The target is an ASPIC/UnbV domain-containing protein from an Acidobacteriota bacterium, possibly one domain of it. Every structure and every effect on binding described here is computed, taken from a structure prediction model's reading of the interface; nothing has been measured.

Target sequence: MNGPAYLLRNDGGNADHWMEIKTVGRESNRDGIGARVEVRTGAERQIDEVRSGGSYLSQNDLRLHFGLGSHVMVDEVTLRWPSGRVDRLRKVPANRLIIVEEGKGLVRAQP

The starting design is a minibinder of 75 residues.

Starting binder sequence: DEVEFDFSPIIDAFLLVYERVKKAPNPEKAVNLVFEVANEKHGLPDSEPMREIAYEYYDNFLEVVEEEKKEREAQ

This is the structural model for those sequences.
Amino acid sequence: MNGPAYLLRNDGGNADHWMEIKTVGRESNRDGIGARVEVRTGAERQIDEVRSGGSYLSQNDLRLHFGLGSHVMVDEVTLRWPSGRVDRLRKVPANRLIIVEEGKGLVRAQP
Amino acid sequence: DEVEFDFSPIIDAFLLVYERVKKAPNPEKAVNLVFEVANEKHGLPDSEPMREIAYEYYDNFLEVVEEEKKEREAQ
């Protein structure tokens, strides 16, 4: 099967590619709660914020998920941390979880 | 703007030596060529994390090249 179970049989082809982003704060809180993350693919931009839940949290619960449609790479990721720091990544391959540490950039990528 | 990870040198290298990458006998030779060019033109050091990214781009390099060309034309 070519992705999440049976969802990839959608004839529209939308959301075939994806990226998940996990933040690790340093000057900001350790989980990066409050970080605003912008993902650009071509002319499209998506913005999300790392939020604490209201109940049980795990590392998987704090990941941001972005659908990229047919794009095989993200042209730019901009992270605006609660500390005020801005970090940027450019030309990141799609279809992976990336772990971004404040002040260090990309520290891990997992398909 | 303290830390920046920019994989554009890898993409640019793929574009510059696209025809040679197509003829490479295996992925390792292709990626070696890409890093030679990326280092020469952009100063990108050859490291295992960067190689992992280059291999990901190699798997889909026709699509990567076409997408990058479209992005450059839009700018």
């Amino acid at each position: 099967m070519n992705g999440p179970a049976y969802l990839l049989r959608n004839d529209g082809g939308n959301a075939d590619h994806w990226m998940e982003i996990k933040t690790v704060g340093r000057e900001s809180n350790r989980d990066g709660i409050g970080a605003r993350v912008e993902v650009r693919t071509g002319a499209e931009r998506q913005i999300d914020e790392v939020r604490s839940g209201g109940s049980y949290l795990s590392q998987n619960d704090l990941r941001l998920h972005f659908g990229l449609g047919s794009h095989v790479m993200v042209d730019e990721v901009t992270l605006r941390w609660p500390s005020g720091r801005v970090d940027r990544l450019r030309k990141v391959p799609a279809n992976r979880l990336i772990i971004v540490e404040e002040g260090k950039g990309l520290v891990r990528a997992q398909p | 703007d303290e830390v920046e990870f920019d994989f554009s040198p890898i993409i640019d290298a793929f574009l510059l030596v696209y025809e040679r990458v197509k003829k490479a006998p295996n992925p390792e030779k292709a990626v070696n060529l890409v890093f030679e060019v990326a280092n020469e033109k952009h100063g990108l050091p050859d490291s295992e994390p960067m190689r992992e990214i280059a291999y990901e781009y190699y798997d889909n390099f026709l699509e990567v090249v076409e997408e990058e060309k479209k992005e450059r034309e839009a700018q």

The binder meets the target with two elements. Its first strand runs alongside a target strand, with backbone hydrogen bonds from the binder's Val3, Phe5 and Phe7 to the target's Arg88 and Arg90. Around this pairing the charges are complementary: binder Asp1 forms a salt bridge with target Arg88, and binder Glu4 with target Arg90. Binder Phe5 lies against target Leu89, Gly105 and Leu106.

The second element is the binder's third helix. Ile53, Glu56 and Tyr57 rest on the target's Pro93, and Glu56 also pairs with target Arg96. Farther along, binder Glu63 touches target Val72, while Glu68 and Glu71 form salt bridges with target Lys91 and Arg40. Glu67, Glu68 and Glu71 also sit close to target Asp75, a like charge. The target face is thus mostly basic, with nonpolar patches and an occasional acid.

The first candidate is E2G/V3Q/E68Q, and its predicted affinity shows a loss. In the working design, Glu2 lies loosely beside target Arg85, Val86 and Asp87, Val3 pairs with Arg88 and touches Gly103, and Glu68 holds Lys91. The model finds no reliable placement for the variant, so new contacts cannot be compared. A plausible inference is that removing two negative charges weakens the attraction to a basic surface. The starting design remains the working design.

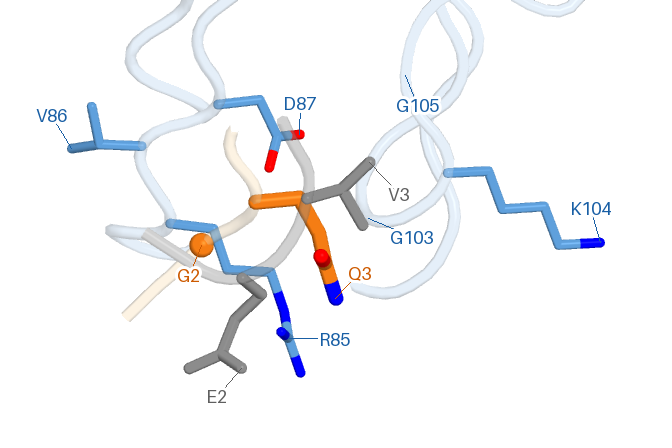
Close-up of E2G and V3Q, with the old side chains in gray, the new ones in orange and target residues Arg85, Val86, Asp87, Gly103, Lys104 and Gly105 in blue. These views use one predicted model apiece and draw its polar contacts as dashes; some don't hold up in repeat predictions, and the text doesn't count them.

Making E2Q/I11M in this binder sends predicted binding to the target down. Glu2 has the same loose position near target Arg85, and Ile11, on the first helix, rests on target Lys91. Again the variant has no dependable pose. Glutamine is close to glutamate in size but uncharged, so the lost charge may matter; the effect of methionine at position 11 cannot be separated from it. The working design is unchanged.

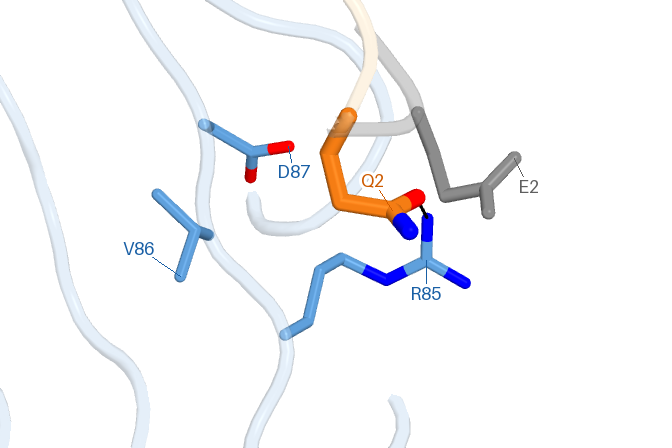
Close-up of E2Q beside target residues Arg85, Val86 and Asp87.

Next is N26S/E66R, which is likely a tighter binder than the working design, by the model's estimate. Neither position has a steady contact with the target before or after the change: residue 26 is in a loop, and residue 66 is on the third helix. The differences appear elsewhere. Phe7 gains contact with target Pro93, and Ile53 moves from Pro93 to Leu106 and Val107, while Glu56 loses its packing on Pro93 and Arg96. These shifts do not clearly explain the gain, and the two changes cannot be told apart. Both are carried forward.

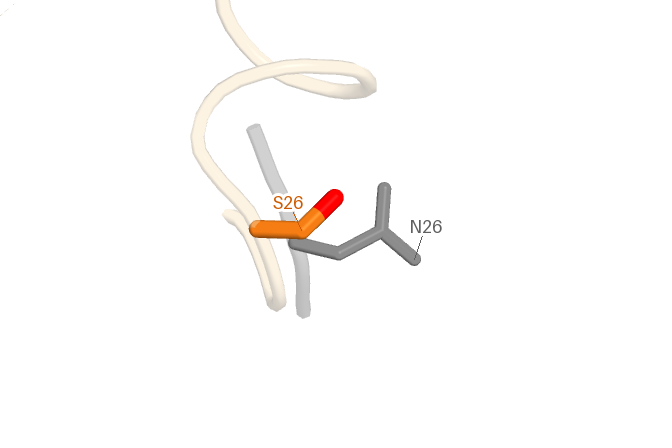
Close-up of N26S, with the old binder laid onto the new pose and no target residue close enough to be drawn.

For F5M/Y57D, the predicted change in binding is a decrease. Met5 keeps the backbone pairing with target Arg88 and Arg90 and still packs on Leu89 and Leu106. Position 57 changes more. Tyr57 covers target Val92, Pro93, Arg96 and Ala109 and hydrogen-bonds to the backbone of Pro93; Asp57 keeps only a salt bridge with Arg96. The likely cost is nonpolar contact that a small charged side chain cannot supply, though the pair was tested together. The working design keeps Phe5 and Tyr57.

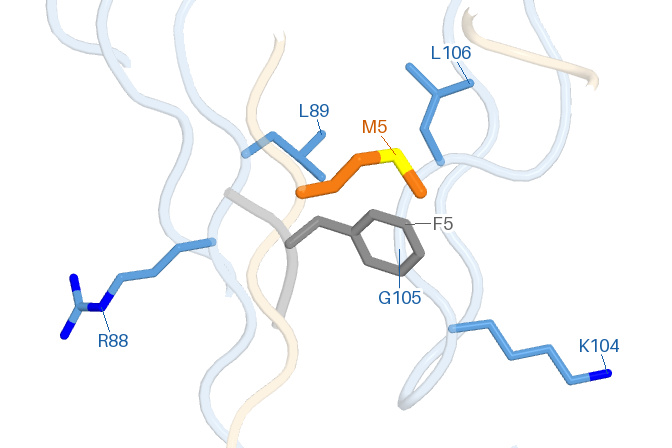
Close-up of F5M near target residues Arg88, Leu89, Lys104, Gly105 and Leu106.

The E4D/K22R/E63Q variant binds the target better, probably, according to the prediction. Glu4 on the first strand pairs with target Arg85 but sits near Asp87, a like charge; the shorter Asp4 pairs with Arg90 instead. Residue 22, on the first helix, has no steady target contact either way, and Gln63 rests on target Val72 just as Glu63 did. Relief from the repulsion at Asp87 may contribute, but the three changes were not separated. All three enter the working design.

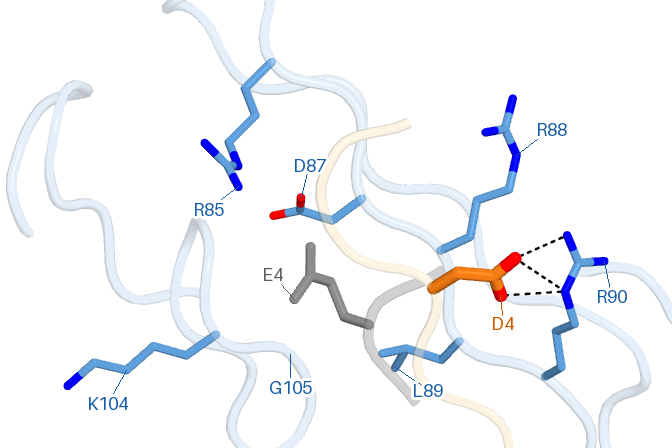
Close-up of E4D among target residues Arg85, Asp87, Arg88, Leu89, Arg90, Lys104 and Gly105.

The candidate D6P/N60H gives a large loss in predicted affinity. Asp6, on the first strand, lies against target Arg90. Asn60, on the third helix, packs on target Pro93 and hydrogen-bonds to both the backbone of Ala94 and Arg96. With the changes, the model has no trustworthy pose. Proline at position 6 removes a negative charge facing an arginine, which may be part of the cost; the share due to histidine is unknown. Asp6 and Asn60 stay.

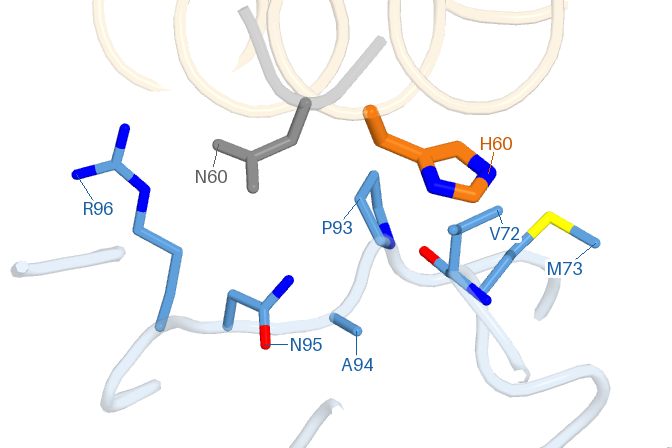
Close-up of N60H, laid onto the earlier design's pose, with target residues Val72, Met73, Pro93, Ala94, Asn95 and Arg96.

Making Q63R alone sends predicted binding far down. Gln63 sits on the third helix against target Val72. Arginine is longer and positively charged, and either property could disturb this spot, but without a reliable pose the contacts do not show which. The working design keeps Gln63.

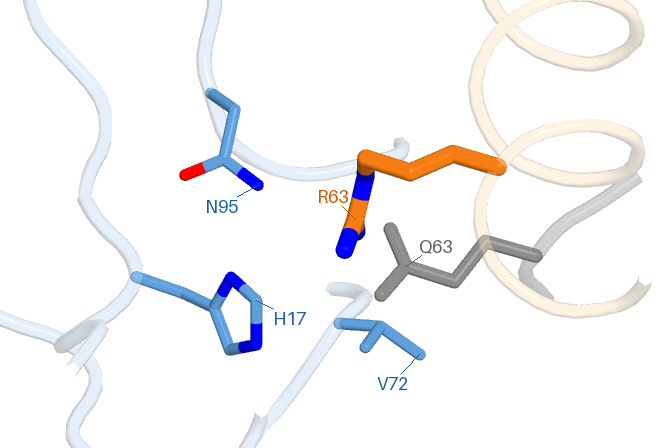
Close-up of Q63R, laid onto the earlier design's pose, with target residues His17, Val72 and Asn95.

D4V is likely on par with the working design, as modelled. Asp4 packs on target Arg90 and forms a salt bridge with it. Val4 gives that up, packs on Asp87, Lys104 and Gly105, and adds backbone pairing with Arg88. One reading is that the new packing and pairing offset the lost charge interaction. With no predicted advantage, the change is not carried forward, and Asp4 remains.

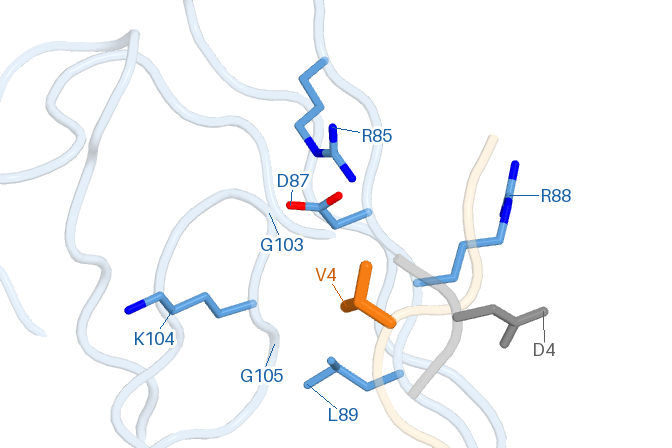
Close-up of D4V with target residues Arg85, Asp87, Arg88, Leu89, Gly103, Lys104 and Gly105.

For Y57L, the predicted change in binding is an increase. Tyr57 touches target Val92, Pro93, Arg96 and Ala109 and hydrogen-bonds to the backbone of Pro93. Leu57 loses that hydrogen bond and the contact with Val92, but keeps the other three. Nearby, Gln63 gains a hydrogen bond to target Asn95. Because this is a single change, the gain belongs to it: a wholly nonpolar side chain seems to suit the surface around Pro93 and Ala109. Leu57 joins the working design.

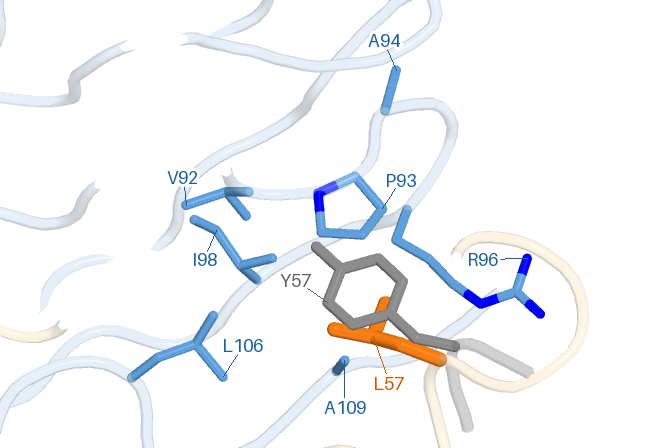
Close-up of Y57L over target residues Val92, Pro93, Ala94, Arg96, Ile98, Leu106 and Ala109.

The E56D/Q63R/E68R variant binds the target much worse, probably, in the model's view. Glu56 forms a salt bridge with target Arg108 and hydrogen-bonds to the backbone of Ala109; Asp56 pairs with Arg96 instead. Gln63 leaves Val72 and Asn95, and Arg63 reaches the backbone of target Arg9 and packs on Asn10. Residue 68, without a steady contact before, comes only loosely near Tyr6. The whole pose shifts, and Ile53 loses Leu106 and Val107. That lost nonpolar contact may be costly, but no single change can be blamed. The working design stands.

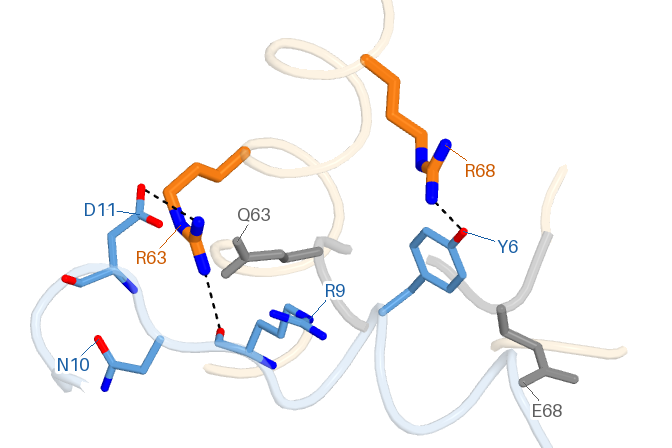
Close-up of Q63R and E68R, with the old binder laid onto the new pose and target residues Tyr6, Arg9, Asn10 and Asp11.

With F5I/Q63R, predicted affinity shows a large loss. Phe5 pairs through its backbone with target Arg88 and Arg90 and packs on Leu89 and Leu106, while Gln63 touches Val72 and Asn95. The variant has no settled pose. Q63R alone already gave a large predicted loss, so this result says little about isoleucine at position 5. Neither change is kept.

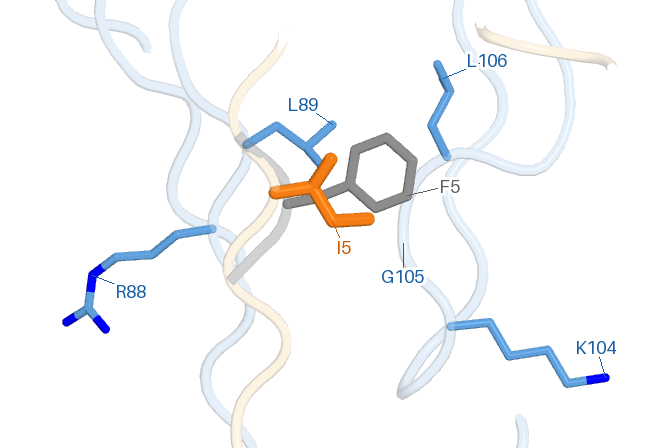
Close-up of F5I with target residues Arg88, Leu89, Lys104, Gly105 and Leu106.

Making V3Q/F5I/N60P sends predicted binding up. Val3 packs on target Asp87 and Gly103; Gln3 keeps the backbone pairing with Arg88, adds a backbone hydrogen bond to Asp87, and uses its side chain to hydrogen-bond to the backbone of Gly103. Ile5 keeps its backbone pairing and Leu89 but loses Leu106. Pro60 still packs on Pro93 and Arg96 while giving up Asn60's hydrogen bonds to Ala94 and Arg96. The polar side chain at position 3 may help by adding a hydrogen bond, but the three changes come as a set. All are carried forward.

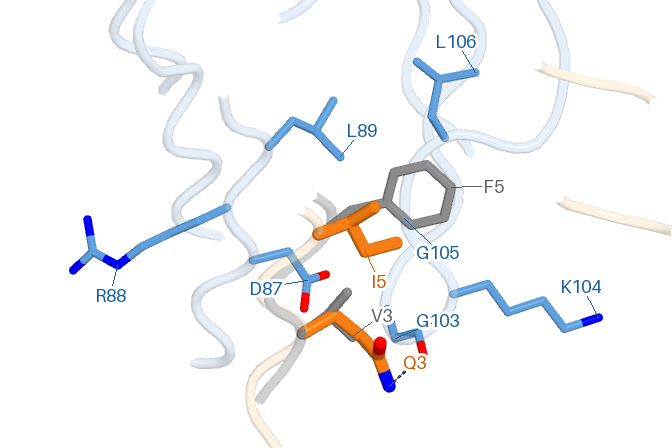
Close-up of V3Q and F5I with target residues Asp87, Arg88, Leu89, Gly103, Lys104, Gly105 and Leu106.

E2G/Q63R/E68R is likely a far looser binder than the working design, by prediction. Glu2 packs on target Val86, whereas Gly2, with no side chain, only grazes that stretch. Gln63 gives up Val72, and Arg63 lies loosely near Asp11; Arg68 makes only slight contact with Asn2. Lost packing at positions 2 and 63 is a reasonable inference, with the shares unknown. The working design is unchanged.

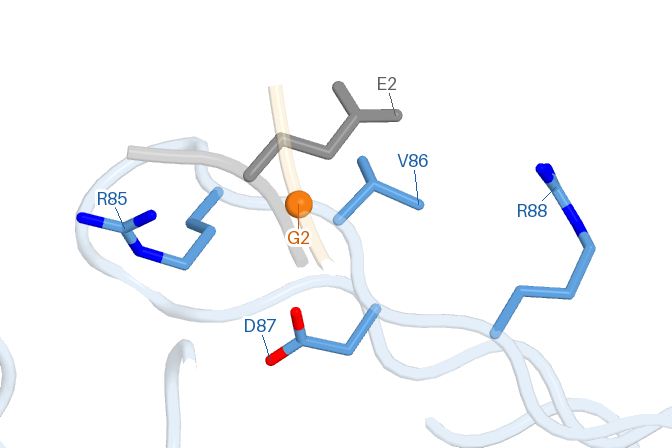
Close-up of E2G beside target residues Arg85, Val86, Asp87 and Arg88.

For D59Y/P60D, the predicted change in binding is a large decrease. Both residues are on the third helix. Asp59 has only a slight contact with target Arg96, and Pro60 packs on Pro93 and Arg96. The variant has no reliable pose. A charged aspartate is a poor substitute for proline's nonpolar contact with Pro93, which may account for some of the loss; the tyrosine's part is unresolved. Asp59 and Pro60 remain.

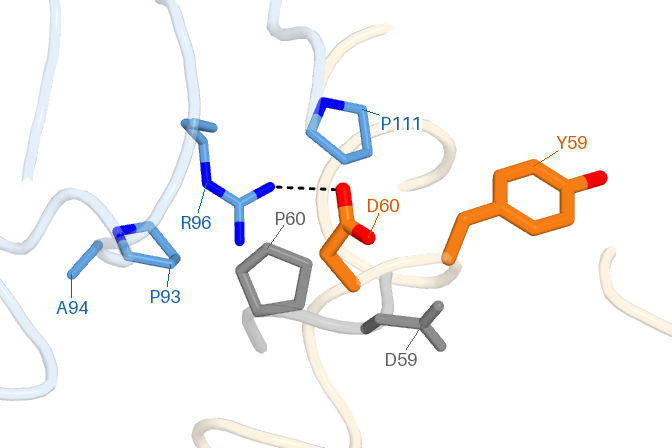
Close-up of P60D and D59Y with target residues Pro93, Ala94, Arg96 and Pro111.

The Q63R variant, now built on the updated working design, binds the target much worse, probably, as computed. Gln63 again starts against target Val72, and Arg63 again has no dependable pose. The predicted penalty therefore persists after the changes at positions 3, 5, 57 and 60, although the contacts still do not reveal its cause. Gln63 stays.

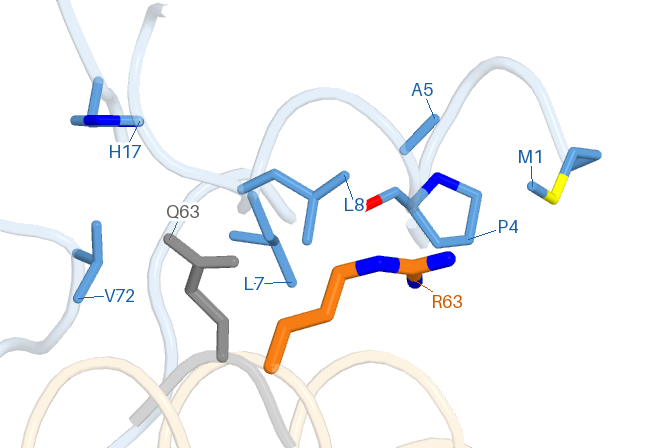
Close-up of Q63R with target residues Met1, Pro4, Ala5, Leu7, Leu8, His17 and Val72.

The candidate P27K/A54V/Q63R comes out at parity in predicted affinity. Pro27, on the second helix, and Ala54, on the third, have no steady target contact, nor do their replacements. Arg63 now has a defined place, packing on target His17 and Val72. Since Q63R alone is predicted to be far worse, the other two changes appear to offset its cost, but the contacts do not show how, or which one matters. The candidate is not adopted.

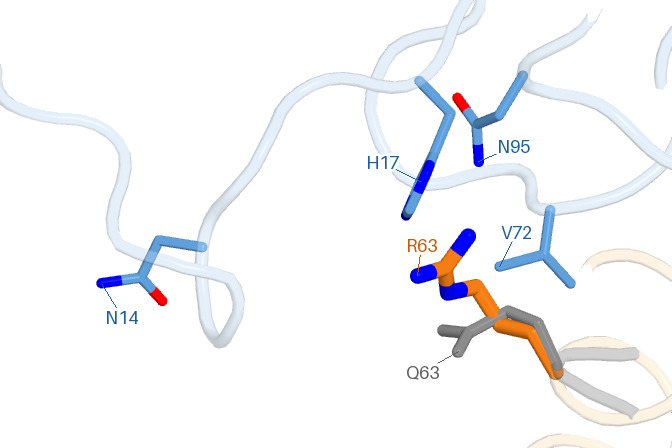
Close-up of Q63R with target residues Asn14, His17, Val72 and Asn95.

The best design overall is therefore the one that gained V3Q/F5I/N60P, on top of N26S/E66R, E4D/K22R/E63Q and Y57L. It is predicted to bind far better than the starting design, with a confidently modelled interface.

Best binder sequence: DEQDIDFSPIIDAFLLVYERVRKAPSPEKAVNLVFEVANEKHGLPDSEPMREIAYELYDPFLQVVREEKKEREAQ

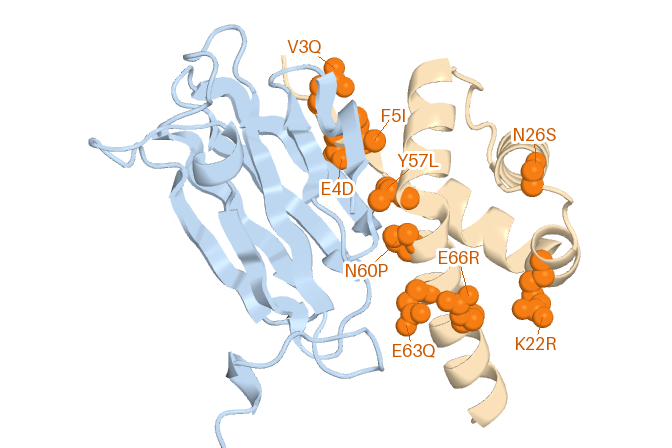
The whole final complex, with the target in pale blue, the binder in pale orange and the side chains that differ from the start as orange spheres.

What this target wants from a binder, as far as the predictions go, is a paired strand and a mostly nonpolar helix. On the strand, positions 3, 5 and 7 carry the backbone pairing with target Arg88 and Arg90. Position 3 accepts glutamine, which also reaches the backbone of Gly103. Position 5 calls for a nonpolar side chain against Leu89; isoleucine appears in the best design, but its own effect was never isolated. Acidic residues suit the neighbouring arginines: every candidate that replaced Glu2 or Asp6 lost ground, though always alongside other changes. Position 4 is more tolerant, with aspartate and valine predicted about equal.

On the third helix, Ile53, Leu57 and Pro60 supply nonpolar contact around Leu106, Ala109 and Pro93, while Glu56 answers Arg108. Leucine at position 57 has the clearest support, since it was tested alone. Aspartate at positions 57 and 60 is best avoided, though each was tried only in company. At position 63, the predictions favor uncharged glutamine beside Val72. Arginine there is the clearest hazard, heavily penalized alone in two backgrounds and merely matched when P27K and A54V accompany it. Finally, N26S/E66R is a reminder that changes away from the interface can matter for reasons the contacts do not show.